A 69-residue minibinder against the transcriptional regulator Spx

The target is the transcriptional regulator Spx from the Bacillus cereus group, possibly one domain of it: MINLYIKSSCQSSRKTVHFFNQNGIEYNVTKLQKDGISKTDLKKILFHTENGISDILTKNCFKDVEHMSTEEFYDFIVDNPTALRTPIILQASKLIVGFNEDEIRTFLPRRIKKIAIKRVLQLCV
The starting binder is a minibinder of 69 residues: MIEELVNKFLSSIDFISFFSALKEAKKLSKESAEEVLEEALSRLEKSGAADKFEFEIEFLKKELEKLRA

The predicted pose of the binder on its target:
Amino acid sequence: MINLYIKSSCQSSRKTVHFFNQNGIEYNVTKLQKDGISKTDLKKILFHTENGISDILTKNCFKDVEHMSTEEFYDFIVDNPTALRTPIILQASKLIVGFNEDEIRTFLPRRIKKIAIKRVLQLCV
Amino acid sequence: MIEELVNKFLSSIDFISFFSALKEAKKLSKESAEEVLEEALSRLEKSGAADKFEFEIEFLKKELEKLRA
Repeated sequence: MINLYIKSSCQSSRKTVHFFNQNGIEYNVTKLQKDGISKTDLKKILFHTENGISDILTKNCFKDVEHMSTEEFYDFIVDNPTALRTPIILQASKLIVGFNEDEIRTFLPRRIKKIAIKRVLQLCV
Repeated sequence: MIEELVNKFLSSIDFISFFSALKEAKKLSKESAEEVLEEALSRLEKSGAADKFEFEIEFLKKELEKLRA
């Protein structure tokens, strides 16, 4: 199951929702300003980042957190969930932050019997 | 030096310092990075504060698995 974390004011979040809906991709959505985010979800997201906090935190918040311990950071984000960059897309161990068309296409279902032939034709187009 | 980088991991009290040390370690050769991460993990697990660094310990274990694969 795909878990999608968004902000309503975020263009990239809207692009991601549109992409998933257009392609019939099933997902759970968390609207950060309305729903907040749990420490459990935050810990899972952070664990799957490549570069940690810098992958998920808006740049204008870096000074606010630069001396925080792990628990202080979790408390800060729970209290200020809009400090997260959006969209955040998590499925099992696959994490994508932001709208990147190449990365987000990896969520498209693969119909091996049909898609293999179409994939070759698309490379030729 | 490897020992200097291991000491950076052990002296990391905040998340930004931890990930900065990790980024520096990843610039090394695969073998040197593995050695640094293994030693840092071993010292963190044996420290009297291992429960305070639970996330960092598990993150290092994950990064080691990536290097060994």

Where on Spx does the binder sit? It covers a patch built from helices and the loops beside them. The helices supply Lys43, Leu46, Phe47, His48, Ile53, Phe62, Thr70, Glu71, Phe73 and Tyr74, and the loops supply Thr49 to Gly52 and Glu66 to Ser69. The patch is therefore part greasy, part polar, with exposed backbone at Phe47 and Thr49.

How does the starting binder hold it? Through helix 2, helix 4 and the loop before helix 2. In helix 2, Phe15 lies against target Leu46, Ile53, Thr70 and Phe73, Ile16 against Val65 and Glu66, and Phe19 against Asn51 and Gly52. In helix 4, Phe55 and Phe59 cover target Phe47, Glu56 hydrogen-bonds to Thr70, and the Lys62 side chain hydrogen-bonds to the backbone of Phe47 and Thr49. In the loop, Asp14 rests on His67. All of this, structures and outcomes alike, comes from a prediction model rather than from measurement, and real binding may differ.

Would you say that the lysine 26 to aspartate mutant is a gain or a loss for binding? In the parent, here the starting design, Lys26 sits in helix 2 and only grazes target Glu50. Seemingly a loss, by the model's prediction, so the parent stays. Asp26 has no clearly predicted position. A likely reason is charge: the replacement puts a negative side chain near a negative target residue.

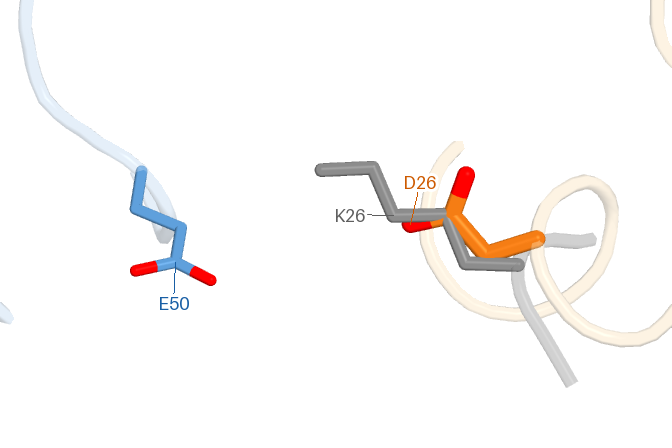
Close-up of lysine 26 to aspartate, with the old side chain gray, the new one orange and target Glu50 blue. These views use one predicted model apiece and draw its polar contacts as dashes; a bond that most other predictions lack is treated as absent in the text.

If lysine 26 becomes arginine instead, is the complex with Spx more or less stable? The starting point is the same light touch on target Glu50. About equally stable, the model predicts, and the parent is kept. Arg26 forms a salt bridge with Glu50 and hydrogen-bonds to its backbone. Yet contacts elsewhere disappear: Asp14 with His67, Glu56 with Thr70, and Lys62 with the backbone of Phe47. Those losses may offset the new bonds.

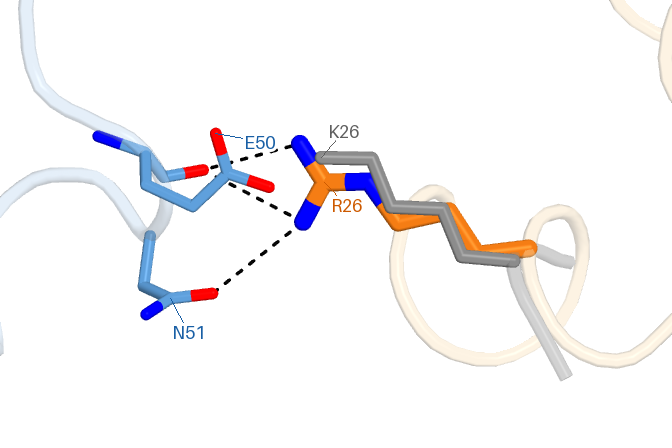
Close-up of lysine 26 to arginine, with target Glu50 and Asn51.

Suppose there is budget only for mutants that improve binding: does the pair glutamate 54 to serine and glutamate 58 to tyrosine qualify? Both residues are in helix 4. In the parent, Glu54 has no lasting contact with the target and Glu58 just reaches Phe47. It doesn't; predicted binding goes down, and the parent remains. Neither new side chain is placed with confidence, so the contacts offer no explanation, and the two replacements cannot be judged separately.

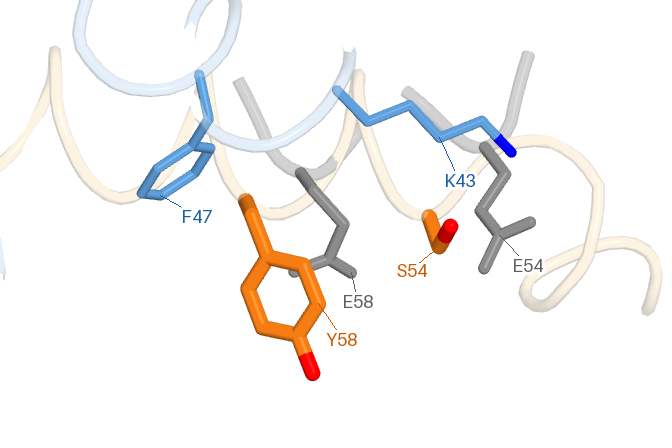
Close-up of glutamate 58 to tyrosine and glutamate 54 to serine, with target Lys43 and Phe47.

Is isoleucine 16 to valine a gain or a loss? Ile16, in helix 2, lies against target Val65 and Glu66. Seemingly a gain, and a plain one in the model's ranking, so this mutant becomes the new parent. Val16 touches the same two target residues as before. It is a slightly smaller greasy side chain, which may fit better here, but the listed contacts do not show why.

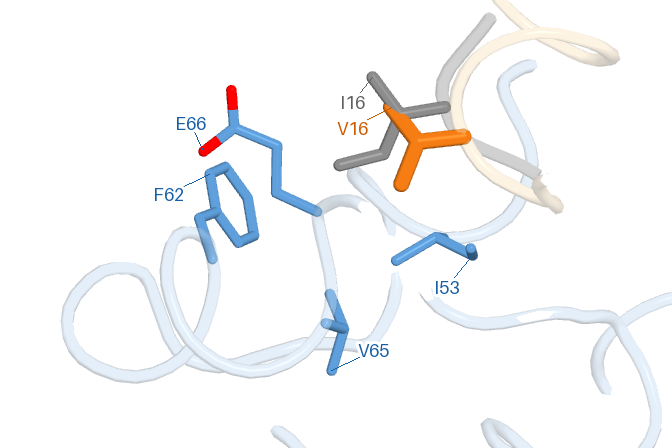
Close-up of isoleucine 16 to valine, with target Ile53, Phe62, Val65 and Glu66.

With phenylalanine 19 to leucine, would the complex be more or less stable? In the parent, Phe19 of helix 2 lies against target Gly52 and Ile53. Much less stable, according to the prediction, and the parent stays. Leu19 has no dependable position in the model. Leucine is still greasy but lacks the aromatic ring, so greasiness alone is probably not enough at this position.

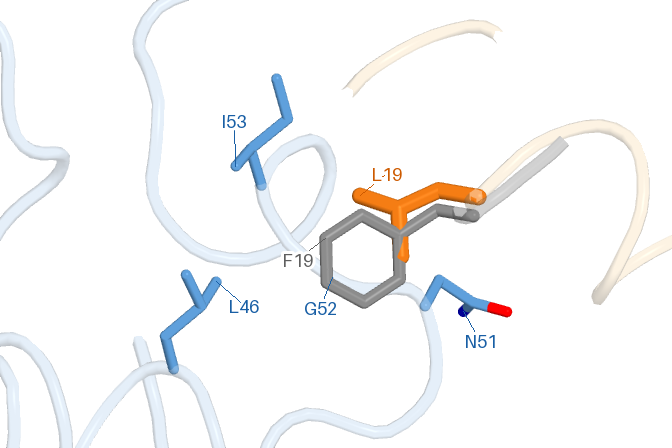
Close-up of phenylalanine 19 to leucine, with target Leu46, Asn51, Gly52 and Ile53.

Does the double mutant phenylalanine 15 to serine with phenylalanine 55 to leucine earn a place among the improvers? Phe15 reaches target Leu46, Ile53, Thr70, Phe73 and Tyr74, and its backbone bonds to that of Met68. Phe55, in helix 4, covers Leu46 and Phe47. It doesn't; binding is predicted to fall sharply, and the parent is unchanged. Neither new residue is confidently placed. Two large aromatic side chains are lost at once, a likely cause, though this mutant cannot say which matters more.

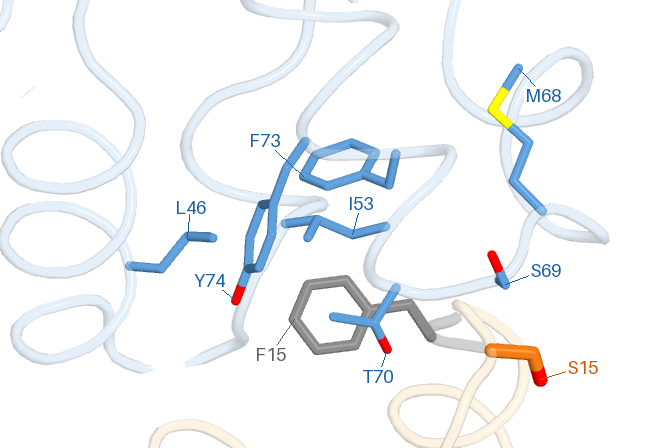
Close-up of phenylalanine 15 to serine, with target Leu46, Ile53, Met68, Ser69, Thr70, Phe73 and Tyr74.

What of aspartate 14 to threonine together with phenylalanine 59 to tyrosine: gain or loss? Asp14, in the loop before helix 2, rests on target His67, while Phe59, in helix 4, covers Phe47. Seemingly a gain, again a plain one by prediction, and this mutant becomes the parent. Thr14 still rests on His67. Tyr59 still covers Phe47 and adds a hydrogen bond to the backbone of Thr49. That bond may help, but the credit cannot be divided between the two replacements.

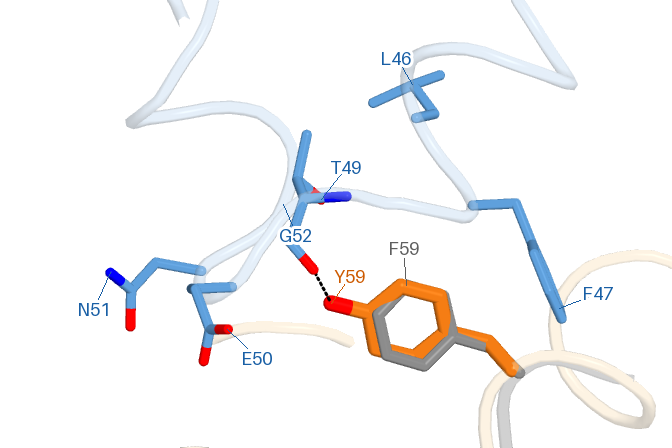
Close-up of phenylalanine 59 to tyrosine, with target Leu46, Phe47, Thr49, Glu50, Asn51 and Gly52.

If phenylalanine 15 alone becomes serine, is the complex more or less stable? In the parent, Phe15 spans target Leu46, Ile53, Thr70, Phe73 and Tyr74, with its backbone bonded to that of Met68. Less stable, the model expects, so the parent holds. Ser15 keeps contact with Ile53 and gains a hydrogen bond to Thr70, while Val16 loses Val65. One polar bond probably cannot replace so much greasy contact.

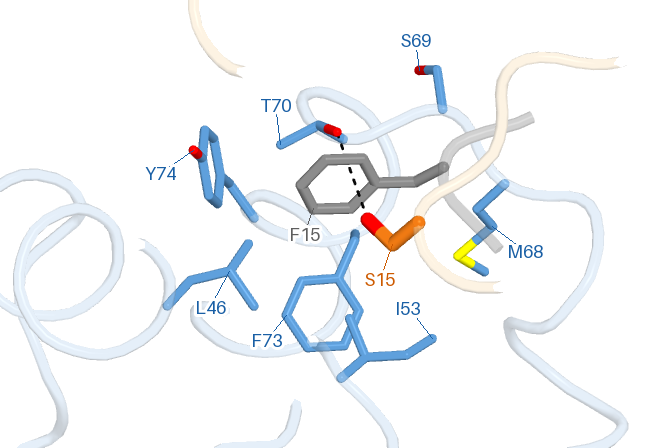
Close-up of phenylalanine 15 to serine in the newer parent, with target Leu46, Ile53, Met68, Ser69, Thr70, Phe73 and Tyr74.

Do threonine 14 to valine and lysine 66 to leucine, made together, qualify as an improvement? Thr14 rests on target His67, and Lys66, in helix 4, forms a salt bridge with Glu50. They don't; predicted binding goes down, and the parent stays. Val14 still meets His67, but Leu66 makes no lasting contact. Losing the salt bridge is a plausible cause, since leucine has no charge to offer Glu50, though the pairing leaves this unproven.

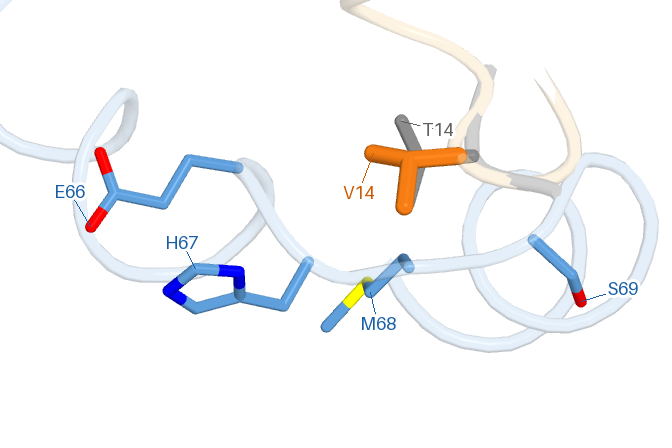
Close-up of threonine 14 to valine, with target Glu66, His67, Met68 and Ser69.

Is glutamate 58 to arginine a gain or a loss? Glu58, in helix 4, touches target Phe47 only lightly. Seemingly neither; the prediction is a wash, and the parent is kept. Arg58 now lies against Phe47 more fully, yet the ranking hardly moves. The extra contact seems to be worth little, perhaps because this position is at the margin of the interface.

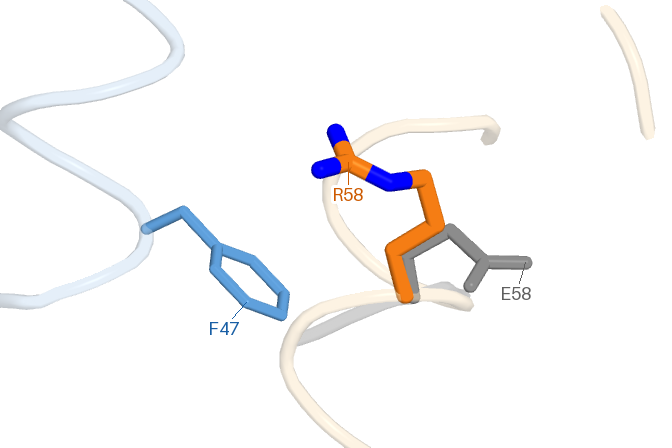
Close-up of glutamate 58 to arginine, with target Phe47.

With glutamate 56 to arginine and tyrosine 59 to alanine, is the complex more or less stable? Glu56 hydrogen-bonds to target Thr70, and Tyr59 covers Phe47 while bonding to the backbone of Thr49. Far less stable, by the model's estimate, so the parent stays. Neither new side chain has a trustworthy position. Alanine is too small to do what tyrosine did, which may explain much of the loss, but the share due to Arg56 is unknown.

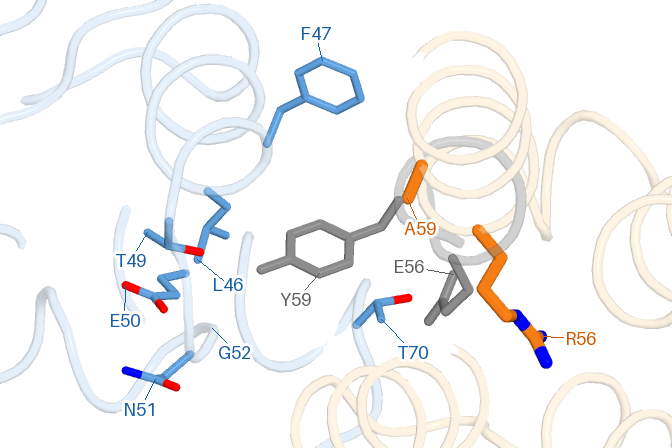
Close-up of tyrosine 59 to alanine and glutamate 56 to arginine, with target Leu46, Phe47, Thr49, Glu50, Asn51, Gly52 and Thr70.

Does phenylalanine 19 to tyrosine belong on a list of improvers? Phe19 lies against target Gly52 and Ile53. It doesn't; binding is predicted to drop steeply, and the parent remains. Tyr19 is not confidently placed. Tyrosine keeps the ring but adds a polar group, while the earlier leucine loses the ring. Both fail in the prediction, which suggests that the site suits phenylalanine's particular size and greasiness.

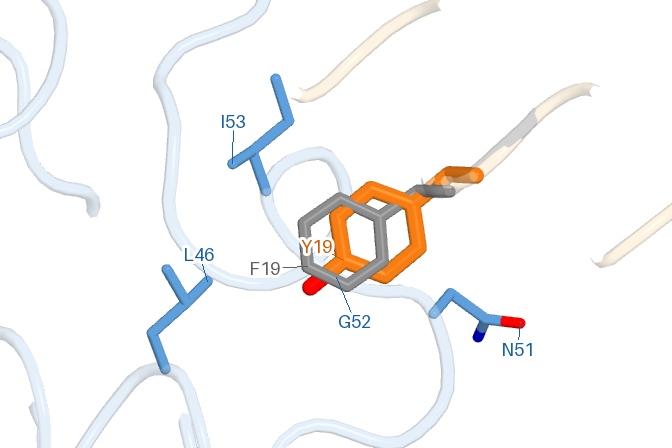
Close-up of phenylalanine 19 to tyrosine, with target Leu46, Asn51, Gly52 and Ile53.

Glutamate 56 to lysine with lysine 62 to glycine: a gain or a loss? Glu56 bonds to target Thr70, and Lys62 covers Phe47 and bonds to the backbone of Phe47 and Thr49. Seemingly a loss, the model says, and the parent is kept. Neither new residue holds a lasting contact. The binder also shifts: Ile13 gains a backbone-to-backbone bond with Thr70, while Phe15 loses its own with Met68. Glycine has no side chain to replace lysine's contacts, a likely part of the loss.

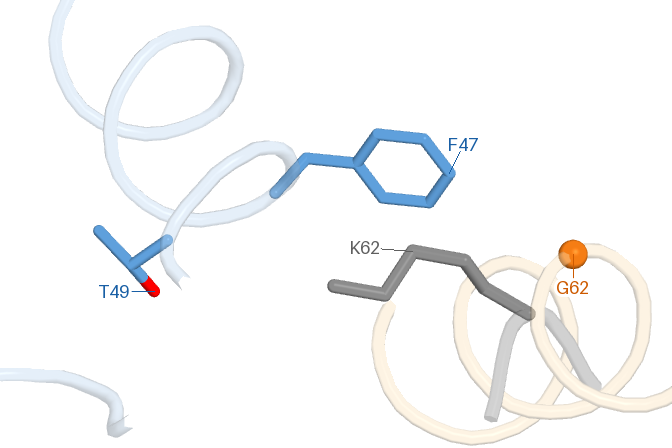
Close-up of lysine 62 to glycine, with target Phe47 and Thr49.

If phenylalanine 55 alone becomes leucine, is the complex more or less stable? Phe55 covers target Leu46 and Phe47. Much less stable, in the model's view, and the parent stays. Leu55 has no reliable position. This replacement is damaging by itself, without any change at position 15, and the missing aromatic ring is the probable reason.

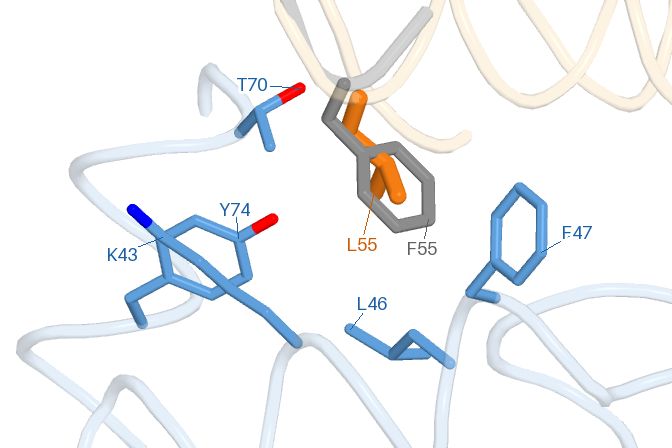
Close-up of phenylalanine 55 to leucine, with target Lys43, Leu46, Phe47, Thr70 and Tyr74.

Does lysine 62 to tyrosine qualify for a budget reserved for better binding? Lys62 covers target Phe47 and hydrogen-bonds to the backbone of Phe47 and Thr49. It doesn't; predicted binding falls a long way, and the parent is unchanged. Tyr62 is not placed with confidence. Tyrosine is bulkier and lacks lysine's positive charge, so it probably cannot take over the same role.

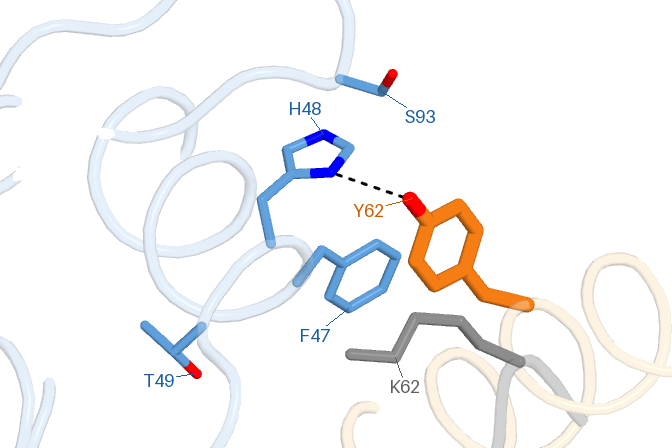
Close-up of lysine 62 to tyrosine, with target Phe47, His48, Thr49 and Ser93.

Is glutamate 56 to glutamine a gain or a loss? Glu56 hydrogen-bonds to target Thr70. Seemingly a gain, and a large one by prediction, so this mutant becomes the parent. Gln56 itself only grazes Thr70. Elsewhere, Ile13 now meets Ser69 and bonds backbone to backbone with Thr70, and Phe19 reaches Glu50. In exchange, Phe15 loses its backbone bond with Met68, Val16 loses Val65 and Phe19 loses Ile53. The replacement removes a negative charge, but these mixed changes do not explain so large a gain.

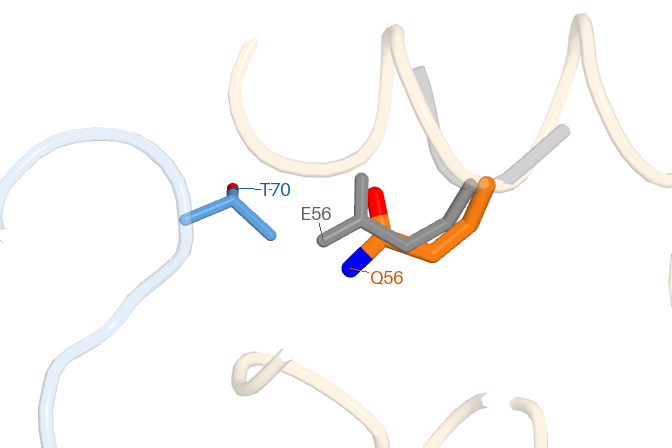
Close-up of glutamate 56 to glutamine, with target Thr70.

With phenylalanine 15 to alanine, is the complex more or less stable? Phe15 lies against target Leu46, Ile53, Thr70, Phe73 and Tyr74. Far less stable, the model predicts, and the parent stands. Ala15 keeps Thr70 and regains the backbone bond with Met68, and Phe19 picks up Leu46 and Ile53. Ile13, however, loses Ser69 and Thr70. Alanine is probably just too small to fill the space.

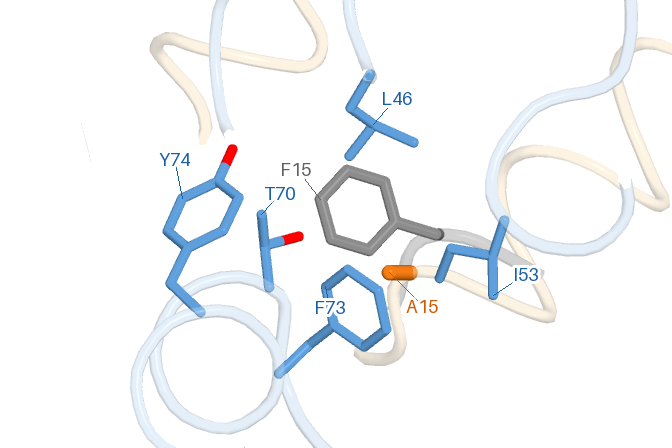
Close-up of phenylalanine 15 to alanine, with target Leu46, Ile53, Thr70, Phe73 and Tyr74.

Which design ranks best overall? The one carrying threonine 14, valine 16, glutamine 56 and tyrosine 59, predicted to be far better than the start: MIEELVNKFLSSITFVSFFSALKEAKKLSKESAEEVLEEALSRLEKSGAADKFEFQIEYLKKELEKLRA

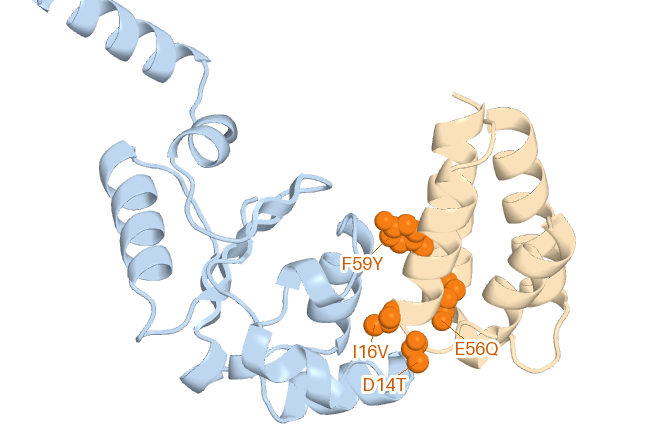
The whole final complex, target pale blue and binder pale orange, with the side chains that differ from the start as orange spheres.

What, then, does this target want from a binder? The predictions favor three phenylalanines above all. Phe15 fills the greasy area around target Leu46, Ile53, Phe73 and Tyr74, where serine and alanine both fall short. Phe19 sits by Glu50 to Gly52, where neither leucine nor tyrosine serves. Phe55 covers Leu46 and Phe47, and leucine is a poor substitute.

Around target Phe47 and Thr49, they favor side chains that combine greasy contact with hydrogen bonding to the backbone. Lys62 does this, and tyrosine in its place is costly. Tyr59 does it too, though it arrived together with Thr14, so its own share is uncertain. Small valine suits position 16, and uncharged glutamine suits position 56, for reasons the contacts leave open.

What is best avoided? Shrinking or swapping the three phenylalanines, and placing a negative charge at position 26, near target Glu50. A positive charge there is tolerated, and keeping Lys66 to pair with Glu50 looks prudent, though its loss was only seen alongside another change. Position 58 accepts arginine without benefit, a reminder that an added contact at the margin need not improve predicted binding.